# Substitutions in an antibody against a Halomonas molybdate regulator

The target is a molybdate transport system regulatory protein from Halomonas, or possibly one domain of it.

Target sequence: MTRTRHDRPTFQLRLVADRDVVLGPGKADLLAAIAREGSISAASRSLNMSYKKAWQLIETMNRHLPGEVIATSTGGSRRGGAHLTPLGEELLARYRTLQRRLDPEACDDARALLELITASGDD

The site is mostly helical, with nonpolar side chains set among arginines and glutamates. The binder is an antibody Fv, made of heavy and light variable domains.

Starting design: VH: EVQLQQSGPELVKPGASVKISCKASGYNLTDYPTNWVKQSHGKNLEWIGLIYLEEDIIRYNQKFKGKATLTVDKSSRTAYMELLSLTSEDSAVYYCARLGIVGPSFDVWGAGTTVTVSS VL: DIQMTQTTSSLSASLGDRVTISCRASQDIKKFLHWYQQKPDGTVNLLIFYAKNLKSGVPSRFSGSGSGTDYSLTISNLEQEDIATYFCQQASISPRTFGGGTKLEIK

Predicted complex (target, then binder):
Amino acid sequence: MTRTRHDRPTFQLRLVADRDVVLGPGKADLLAAIAREGSISAASRSLNMSYKKAWQLIETMNRHLPGEVIATSTGGSRRGGAHLTPLGEELLARYRTLQRRLDPEACDDARALLELITASGDD
Amino acid sequence: EVQLQQSGPELVKPGASVKISCKASGYNLTDYPTNWVKQSHGKNLEWIGLIYLEEDIIRYNQKFKGKATLTVDKSSRTAYMELLSLTSEDSAVYYCARLGIVGPSFDVWGAGTTVTVSS
Amino acid sequence: DIQMTQTTSSLSASLGDRVTISCRASQDIKKFLHWYQQKPDGTVNLLIFYAKNLKSGVPSRFSGSGSGTDYSLTISNLEQEDIATYFCQQASISPRTFGGGTKLEIK
């Protein structure tokens, strides 16, 4: 999921509570990157995001959930190793499953809506 | 409707390797994490690891790192676990299980694959 | 790793009885506790997730309770089909870990 300019119409999925986006494309990408890279520092760099911003996103998720989405290694460093908790793994898997259900190749309504937008263009 | 079909029993010699399969039906296996669990005779269940191909995530319980290798064949909808350098301690029943839709729990399990390591 | 302890490894009871199976975690697992049933043929079924939530299709005679480090599974009105080994599992911290199991037999 990209957060840059879109060349064609697309859907984005956000789970919101109160004033927060609890889970969205950016937070899901962060969870996935932490799982692959094994650290918050490496994950944030791979996403062109500051370490501070990555922690803010994690904190927002944790605030709305019954537990923590990541676990850090012992040793006390905020730049140490990290991985997803089982809660974090579930959150990522469910979010990606919902995103796929909005894929126009898998959802007739999504395709129809996107086609309505394309039909109004200069093609 | 959702099922995991595991390969049959394996009798292998010490030092060899074995590859166990787990085929999904009723869902696309790449869309959910597939977990592997070991059950030794008279012993606790042990989580081996998971593979979530959609996100290129493979996680191992540290105890099994170097012993187990998890892969998925996307076209056949089959997950594999290879066990290396087998010893009698690897004799067990091995299960594949899907990470659940409700809670971080395993909601669909395969029937298990018995591996017997004997000289 | 979080150690999960089921101190009762084997339990005998009569049909119609109410039985309780205990599970203790070595640290607070914040109700990330699941219960599984393993039938004699090896079939494994999820019964309860998040300590108390009954999986769809599981008979209501099964219930779960607990918090922090202490959890329990209760089977009321025991039936023949409930002969199985019952495992608790924590999913608070990786790696996921299981209790040693409690084998339930009918007297």
């Amino acid at each position: 999921m990209t957060r840059t300019r879109h060349d064609r119409p697309t859907f984005q999925l956000r789970l919101v509570a109160d004033r927060d986006v609890v889970l969205g494309p950016g937070k899901a990408d962060l969870l996935a990157a932490i799982a692959r890279e094994g650290s918050i520092s490496a994950a944030s760099r791979s996403l062109n995001m500051s370490y501070k911003k990555a922690w803010q996103l994690i904190e927002t998720m944790n605030r709305h959930l019954p537990g923590e989405v990541i676990a850090t290694s012992t040793g006390g460093s905020r730049r140490g190793g990290a991985h997803l908790t089982p809660l974090g793994e579930e959150l990522l898997a469910r979010y990606r499953t919902l995103q796929r259900r909005l894929d126009p190749e898998a959802c007739d309504d999504a395709r129809a809506l996107l086609e309505l937008i394309t039909a109004s263009g200069d093609d | 409707e959702v099922q995991l079909q595991q390969s049959g029993p394996e009798l292998v010699k010490p030092g060899a390797s074995v590859k166990i399969s787990c085929k999904a039906s009723g869902y696309n296996l790449t869309d959910y994490p597939t977990n592997w669990v070991k059950q030794s005779h008279g012993k606790n269940l042990e989580w081996i690891g998971l593979i979530y191909l959609e996100e290129d995530i493979i996680r191992y319980n540290q105890k099994f790192k170097g012993k187990a290798t998890l892969t998925v064949d996307k076209s056949s909808r089959t997950a594999y676990m290879e066990l290396l350098s087998l010893t009698s301690e690897d004799s067990a029943v091995y299960y594949c299980a899907r990470l659940g839709i409700v809670g971080p729990s395993f909601d669909v399990w395969g029937a298990g694959t018995t591996v017997t390591v004997s000289s | 790793d979080i150690q999960m302890t089921q101190t009762t490894s084997s339990l005998s009871a009569s049909l119609g009885d109410r039985v309780t199976i205990s599970c203790r975690a070595s640290q607070d697992i914040k109700k990330f506790l699941h219960w599984y049933q393993q039938k004699p043929d090896g079939t494994v079924n999820l019964l309860i997730f998040y300590a108390k939530n009954l999986k769809s299709g599981v008979p209501s005679r099964f219930s779960g309770s607990g918090s922090g480090t202490d959890y329990s599974l209760t089977i009321s009105n025991l039936e023949q089909e409930d002969i199985a080994t019952y495992f608790c599992q924590q999913a608070s911290i990786s790696p996921r870990t299981f209790g040693g199991g409690t084998k339930l037999e009918i007297k």

Each substitution's effect is inferred from a computer model's assessment of the interface, so structures and outcomes alike are predicted, not measured. Numbering runs sequentially along each chain, with no antibody scheme applied.

Each variant is built on the running best, initially the starting design, and compared with it.

## Heavy I101T + G103K + P104G

Predicted affinity falls sharply with these three CDR-H3 substitutions. Originally, heavy I101 makes a backbone hydrogen bond with target R94, while heavy G103 and P104 graze target R94 and E90, respectively. The variant cannot be placed reliably on the target, so there are no new contacts to explain the loss. The starting design stays.

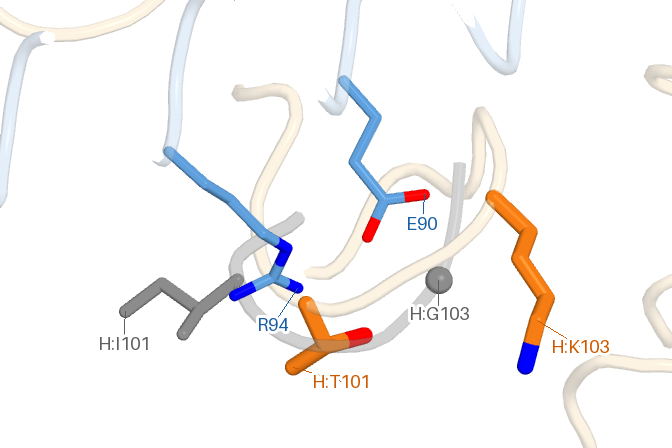
Heavy I101T + G103K laid onto the earlier pose near target E90 and R94, with old side chains gray, new ones orange and target residues blue. These views use one predicted model apiece and draw its polar contacts as dashes; some don't hold up in repeat predictions, and the text doesn't count them.

## Heavy I101T

On its own, heavy I101T is expected to help greatly, and it gives the new running best. The smaller, polar threonine keeps the backbone hydrogen bond with target R94. Nearby, heavy G100 gains its own backbone bond to that arginine and heavy Y32 meets target T97, although heavy E54 loses a salt bridge to target R100.

The benefit may come from how the surrounding loops settle. It also suggests that the previous loss involved heavy G103K, P104G or both.

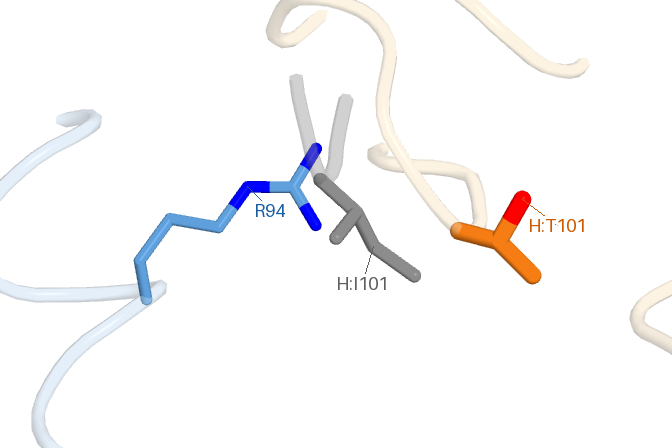
Heavy I101T beside target R94, with the old binder laid onto the new pose.

## Heavy P33F + light R96Y

This pair raises predicted affinity and is carried forward. In CDR-H1, heavy P33 rests against target A93, whereas the larger phenylalanine reaches E89 as well. In CDR-L3, light Y96 keeps the arginine's contact with target P86 and replaces its salt bridge to E89 with a hydrogen bond.

Heavy D31 and Y32 also rearrange their contacts along the target helix. Broader aromatic packing is a plausible benefit, but neither substitution can be credited alone.

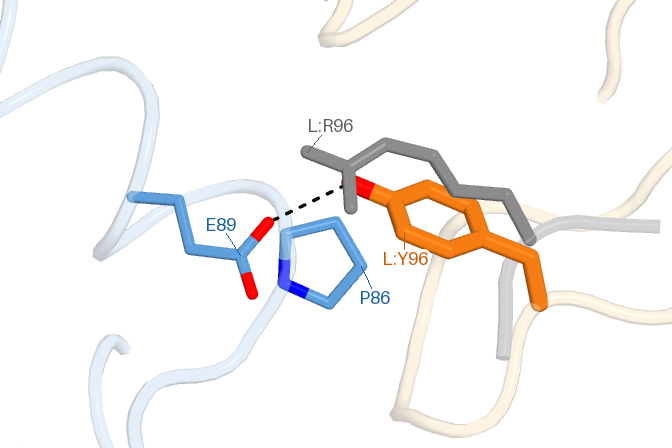
Light R96Y with target P86 and E89.

## Heavy E54V + T101I

Together, these substitutions leave predicted affinity about level, and neither is kept. In the running best, heavy E54 in CDR-H2 is again modelled in a salt bridge with target R100, which the uncharged valine only brushes. Meanwhile, heavy I101 lies against target R94 more fully than threonine does. The changes could offset each other, or both could matter little.

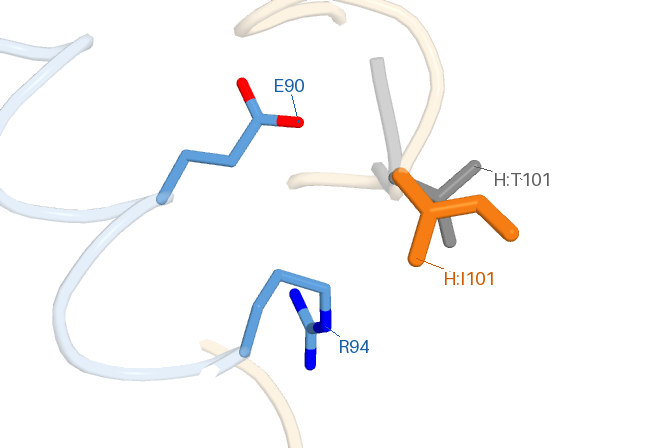
Heavy T101I, from the paired variant, near target E90 and R94.

## Heavy T101I

Restoring the isoleucine alone makes no appreciable difference to predicted affinity, so threonine stays. Heavy I101 again leans on target R94, and heavy P104 gains contact with target L87, without evident benefit.

By comparison, heavy E54V probably cost little in the preceding pair. Threonine's earlier advantage also seems to depend on context, since it vanishes with heavy F33 and light Y96 present.

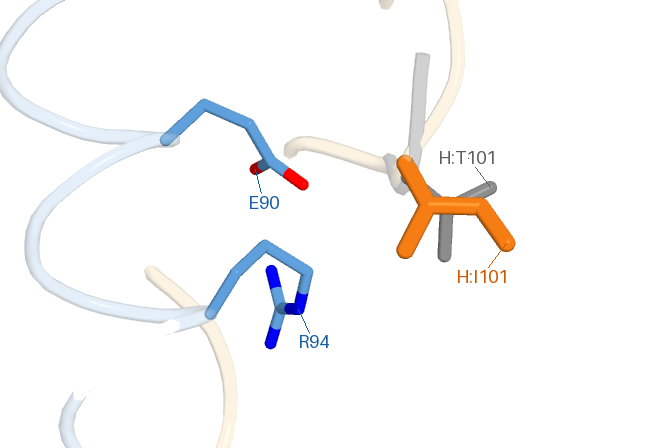
Heavy T101I alone near target E90 and R94.

## Heavy D31N + heavy R59K + light I93F

This combination is expected to hurt badly and is set aside. Heavy N31 keeps a backbone hydrogen bond with target R94, but loses the aspartate's packing against T97 and trades its salt bridge with R100 for a hydrogen bond. Heavy R59 lies against target H83 and hydrogen bonds to it, while lysine finds no lasting partner. Light F93 loses the isoleucine's faint touch on target P86.

Losing the charge pair or the arginine's broad, flat end could explain the drop, though the effects cannot be separated.

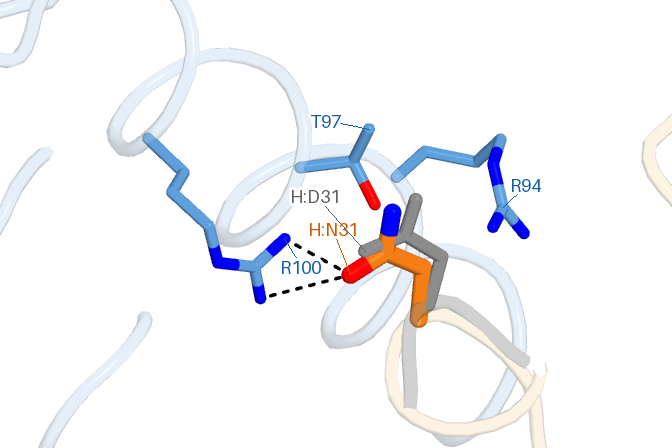
Heavy D31N with target R94, T97 and R100.

## Heavy Y52G + light F32Q

Predicted affinity falls steeply when both rings are replaced, and the running best stands. Heavy Y52 in CDR-H2 covers target L92 and A93, and light F32 in CDR-L1 covers target P66, G67 and L87. The variant has no dependable binding arrangement. Glycine lacks a side chain and glutamine is polar and flexible, so lost nonpolar packing is a likely cause.

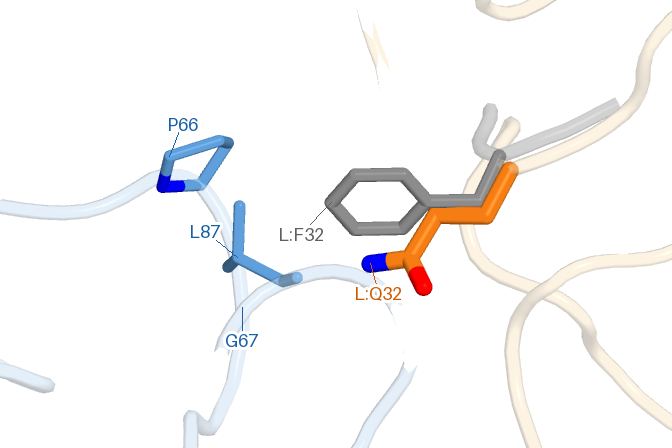
Light F32Q near target P66, G67 and L87.

## Light F32D

This single substitution is expected to hurt severely and is dropped. Aspartate holds none of the phenylalanine's contacts with target P66, G67 and L87. New contacts elsewhere, including a salt bridge from light K30 to target E68, do not make up the difference. A short, charged side chain appears poorly suited to this largely nonpolar patch.

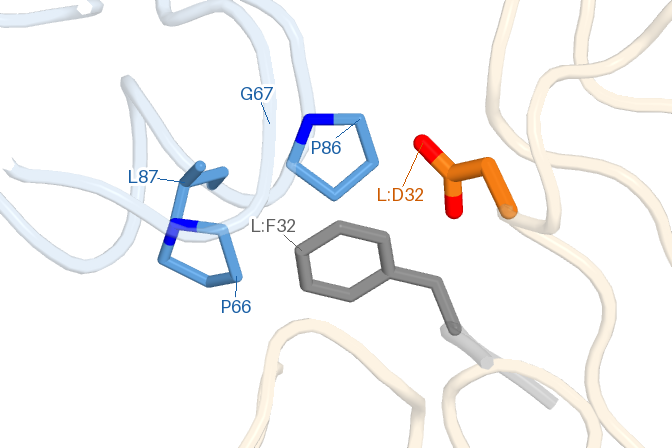
Light F32D with target P66, G67, P86 and L87.

## Heavy Y32F

Predicted affinity rises with heavy Y32F, which joins the running best. The substitution removes only a hydroxyl, and the ring lies against target R94 before and after. Heavy P104 gains contact with target L87, but that also happened in variants that brought no improvement. The contacts therefore leave this gain largely unexplained.

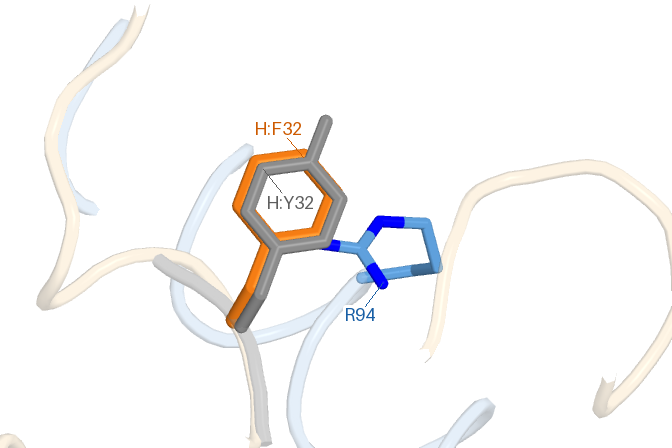
Heavy Y32F beside target R94.

## Heavy Y52Q + T101S

A large fall in predicted affinity follows these two substitutions, so both are discarded. In the running best, heavy Y52 sits against target L92 and A93, and heavy T101 against target R94. The variant's position on the target is uncertain. Losing the tyrosine ring is a plausible cause, but removing threonine's methyl group may contribute.

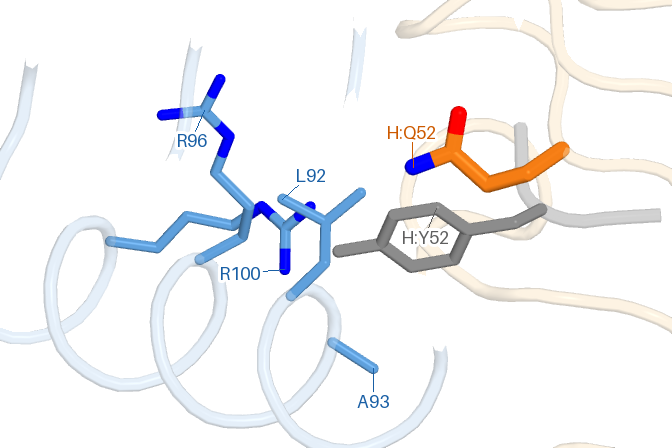
Heavy Y52Q near target L92, A93, R96 and R100.

## Light I93V

Shortening light I93 to valine is expected to be neutral, and the running best keeps isoleucine. Both side chains merely skim target P86, which fits a peripheral position where one carbon matters little.

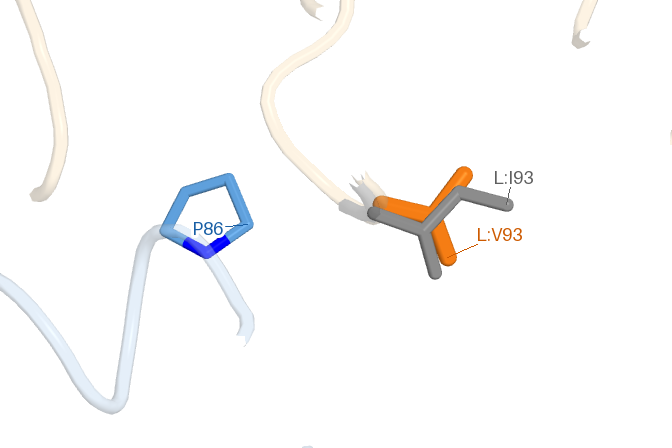
Light I93V beside target P86.

## Heavy Y52H + light Y50N + light S94F

With this trio, predicted affinity falls far below the running best, which is retained. Heavy H52 loses the tyrosine's hold on target L92 and A93, and light N50 in CDR-L2 gives up contact with target P66. Heavy D31 also loses backbone hydrogen bonds to target R94 and T97.

Light F94 spreads across target L84, T85, P86 and E89, whereas serine made only glancing contacts. That added packing seems unable to offset the losses, although its own effect is unknown.

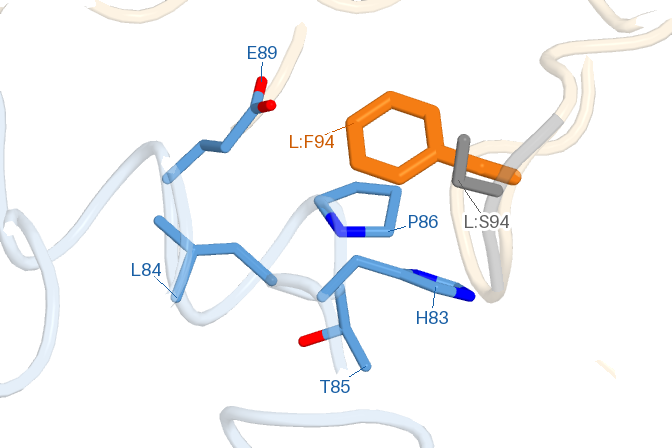
Light S94F with target H83, L84, T85, P86 and E89.

## Heavy F33H

Histidine here is expected to hurt, so phenylalanine stays. The smaller, more polar ring still meets target E89 but no longer reaches A93. Heavy L99 also loses contact with target E90, while heavy E54 gains contact with target R96. The result suggests that this position benefits from a nonpolar ring spanning target E89 and A93.

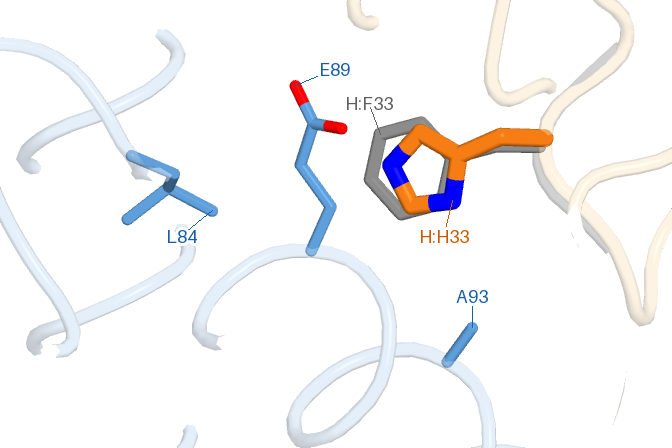
Heavy F33H near target L84, E89 and A93.

## Heavy G103K + heavy P104A + light Y96V

These three substitutions are expected to help, and all are kept. Heavy P104 lies against target P86, L87 and E90. Alanine retains the P86 contact and makes a backbone hydrogen bond to E90, plausibly through the amide hydrogen that proline lacks. Heavy K103, like the glycine before it, only grazes target E90, with no salt bridge.

Light V96 gives up the hydrogen bond to target E89 and most of the contact with P86. Elsewhere, heavy L99 gains packing against target P86, and heavy E54 against target R100. No single substitution can claim the gain, but heavy G103K, also part of the first variant, is evidently tolerated in this setting.

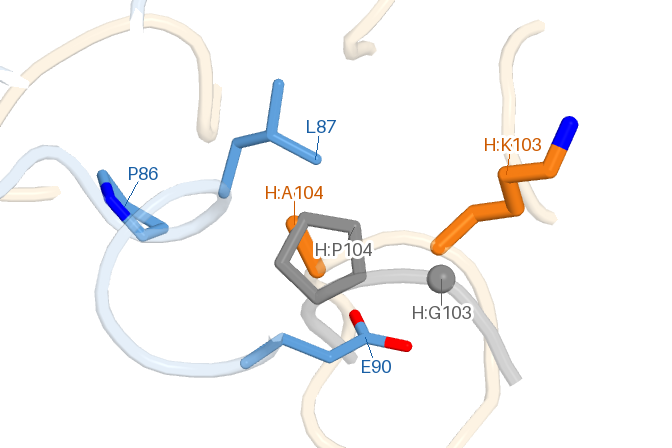
Heavy P104A + G103K with target P86, L87 and E90.

## The final design

That variant is the overall best, with a confidently modelled interface and predicted affinity far above the start. It carries heavy Y32F + P33F + I101T + G103K + P104A and light R96V.

Final sequence: VH: EVQLQQSGPELVKPGASVKISCKASGYNLTDFFTNWVKQSHGKNLEWIGLIYLEEDIIRYNQKFKGKATLTVDKSSRTAYMELLSLTSEDSAVYYCARLGTVKASFDVWGAGTTVTVSS VL: DIQMTQTTSSLSASLGDRVTISCRASQDIKKFLHWYQQKPDGTVNLLIFYAKNLKSGVPSRFSGSGSGTDYSLTISNLEQEDIATYFCQQASISPVTFGGGTKLEIK

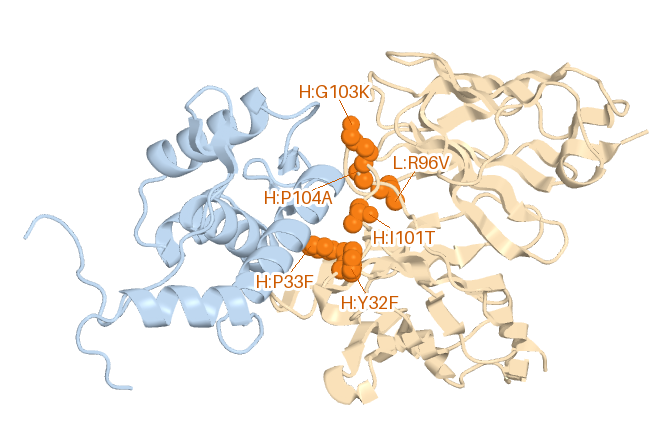
The final complex, with the target pale blue, the binder pale orange and side chains that differ from the start as orange spheres.

## What this target wants from a binder

The predictions favor aromatic side chains over the target's nonpolar patches. Single substitutions support light F32 on target P66, G67 and L87, and heavy F33 across target E89 and A93. At heavy position 32, phenylalanine is preferred to tyrosine against target R94. Heavy Y52 on target L92 and A93 also looks important, although it was only replaced alongside other residues.

Around these rings, the favored design meets arginines with acids: heavy D31 and E54 pair with target R100, and heavy E55 with target R36 and R96. Of these, E54 appears replaceable and E55 is untested. Heavy R59 rests on target H83. In CDR-H3, heavy L99 supplies nonpolar packing, while heavy G100 and A104 make backbone hydrogen bonds to target R94 and E90, respectively.

The predictions allow isoleucine or valine at light 93 and, depending on context, threonine or isoleucine at heavy 101. They disfavor aspartate at light 32, histidine at heavy 33, and the tested combinations that remove heavy Y52 or change heavy D31 and R59 together.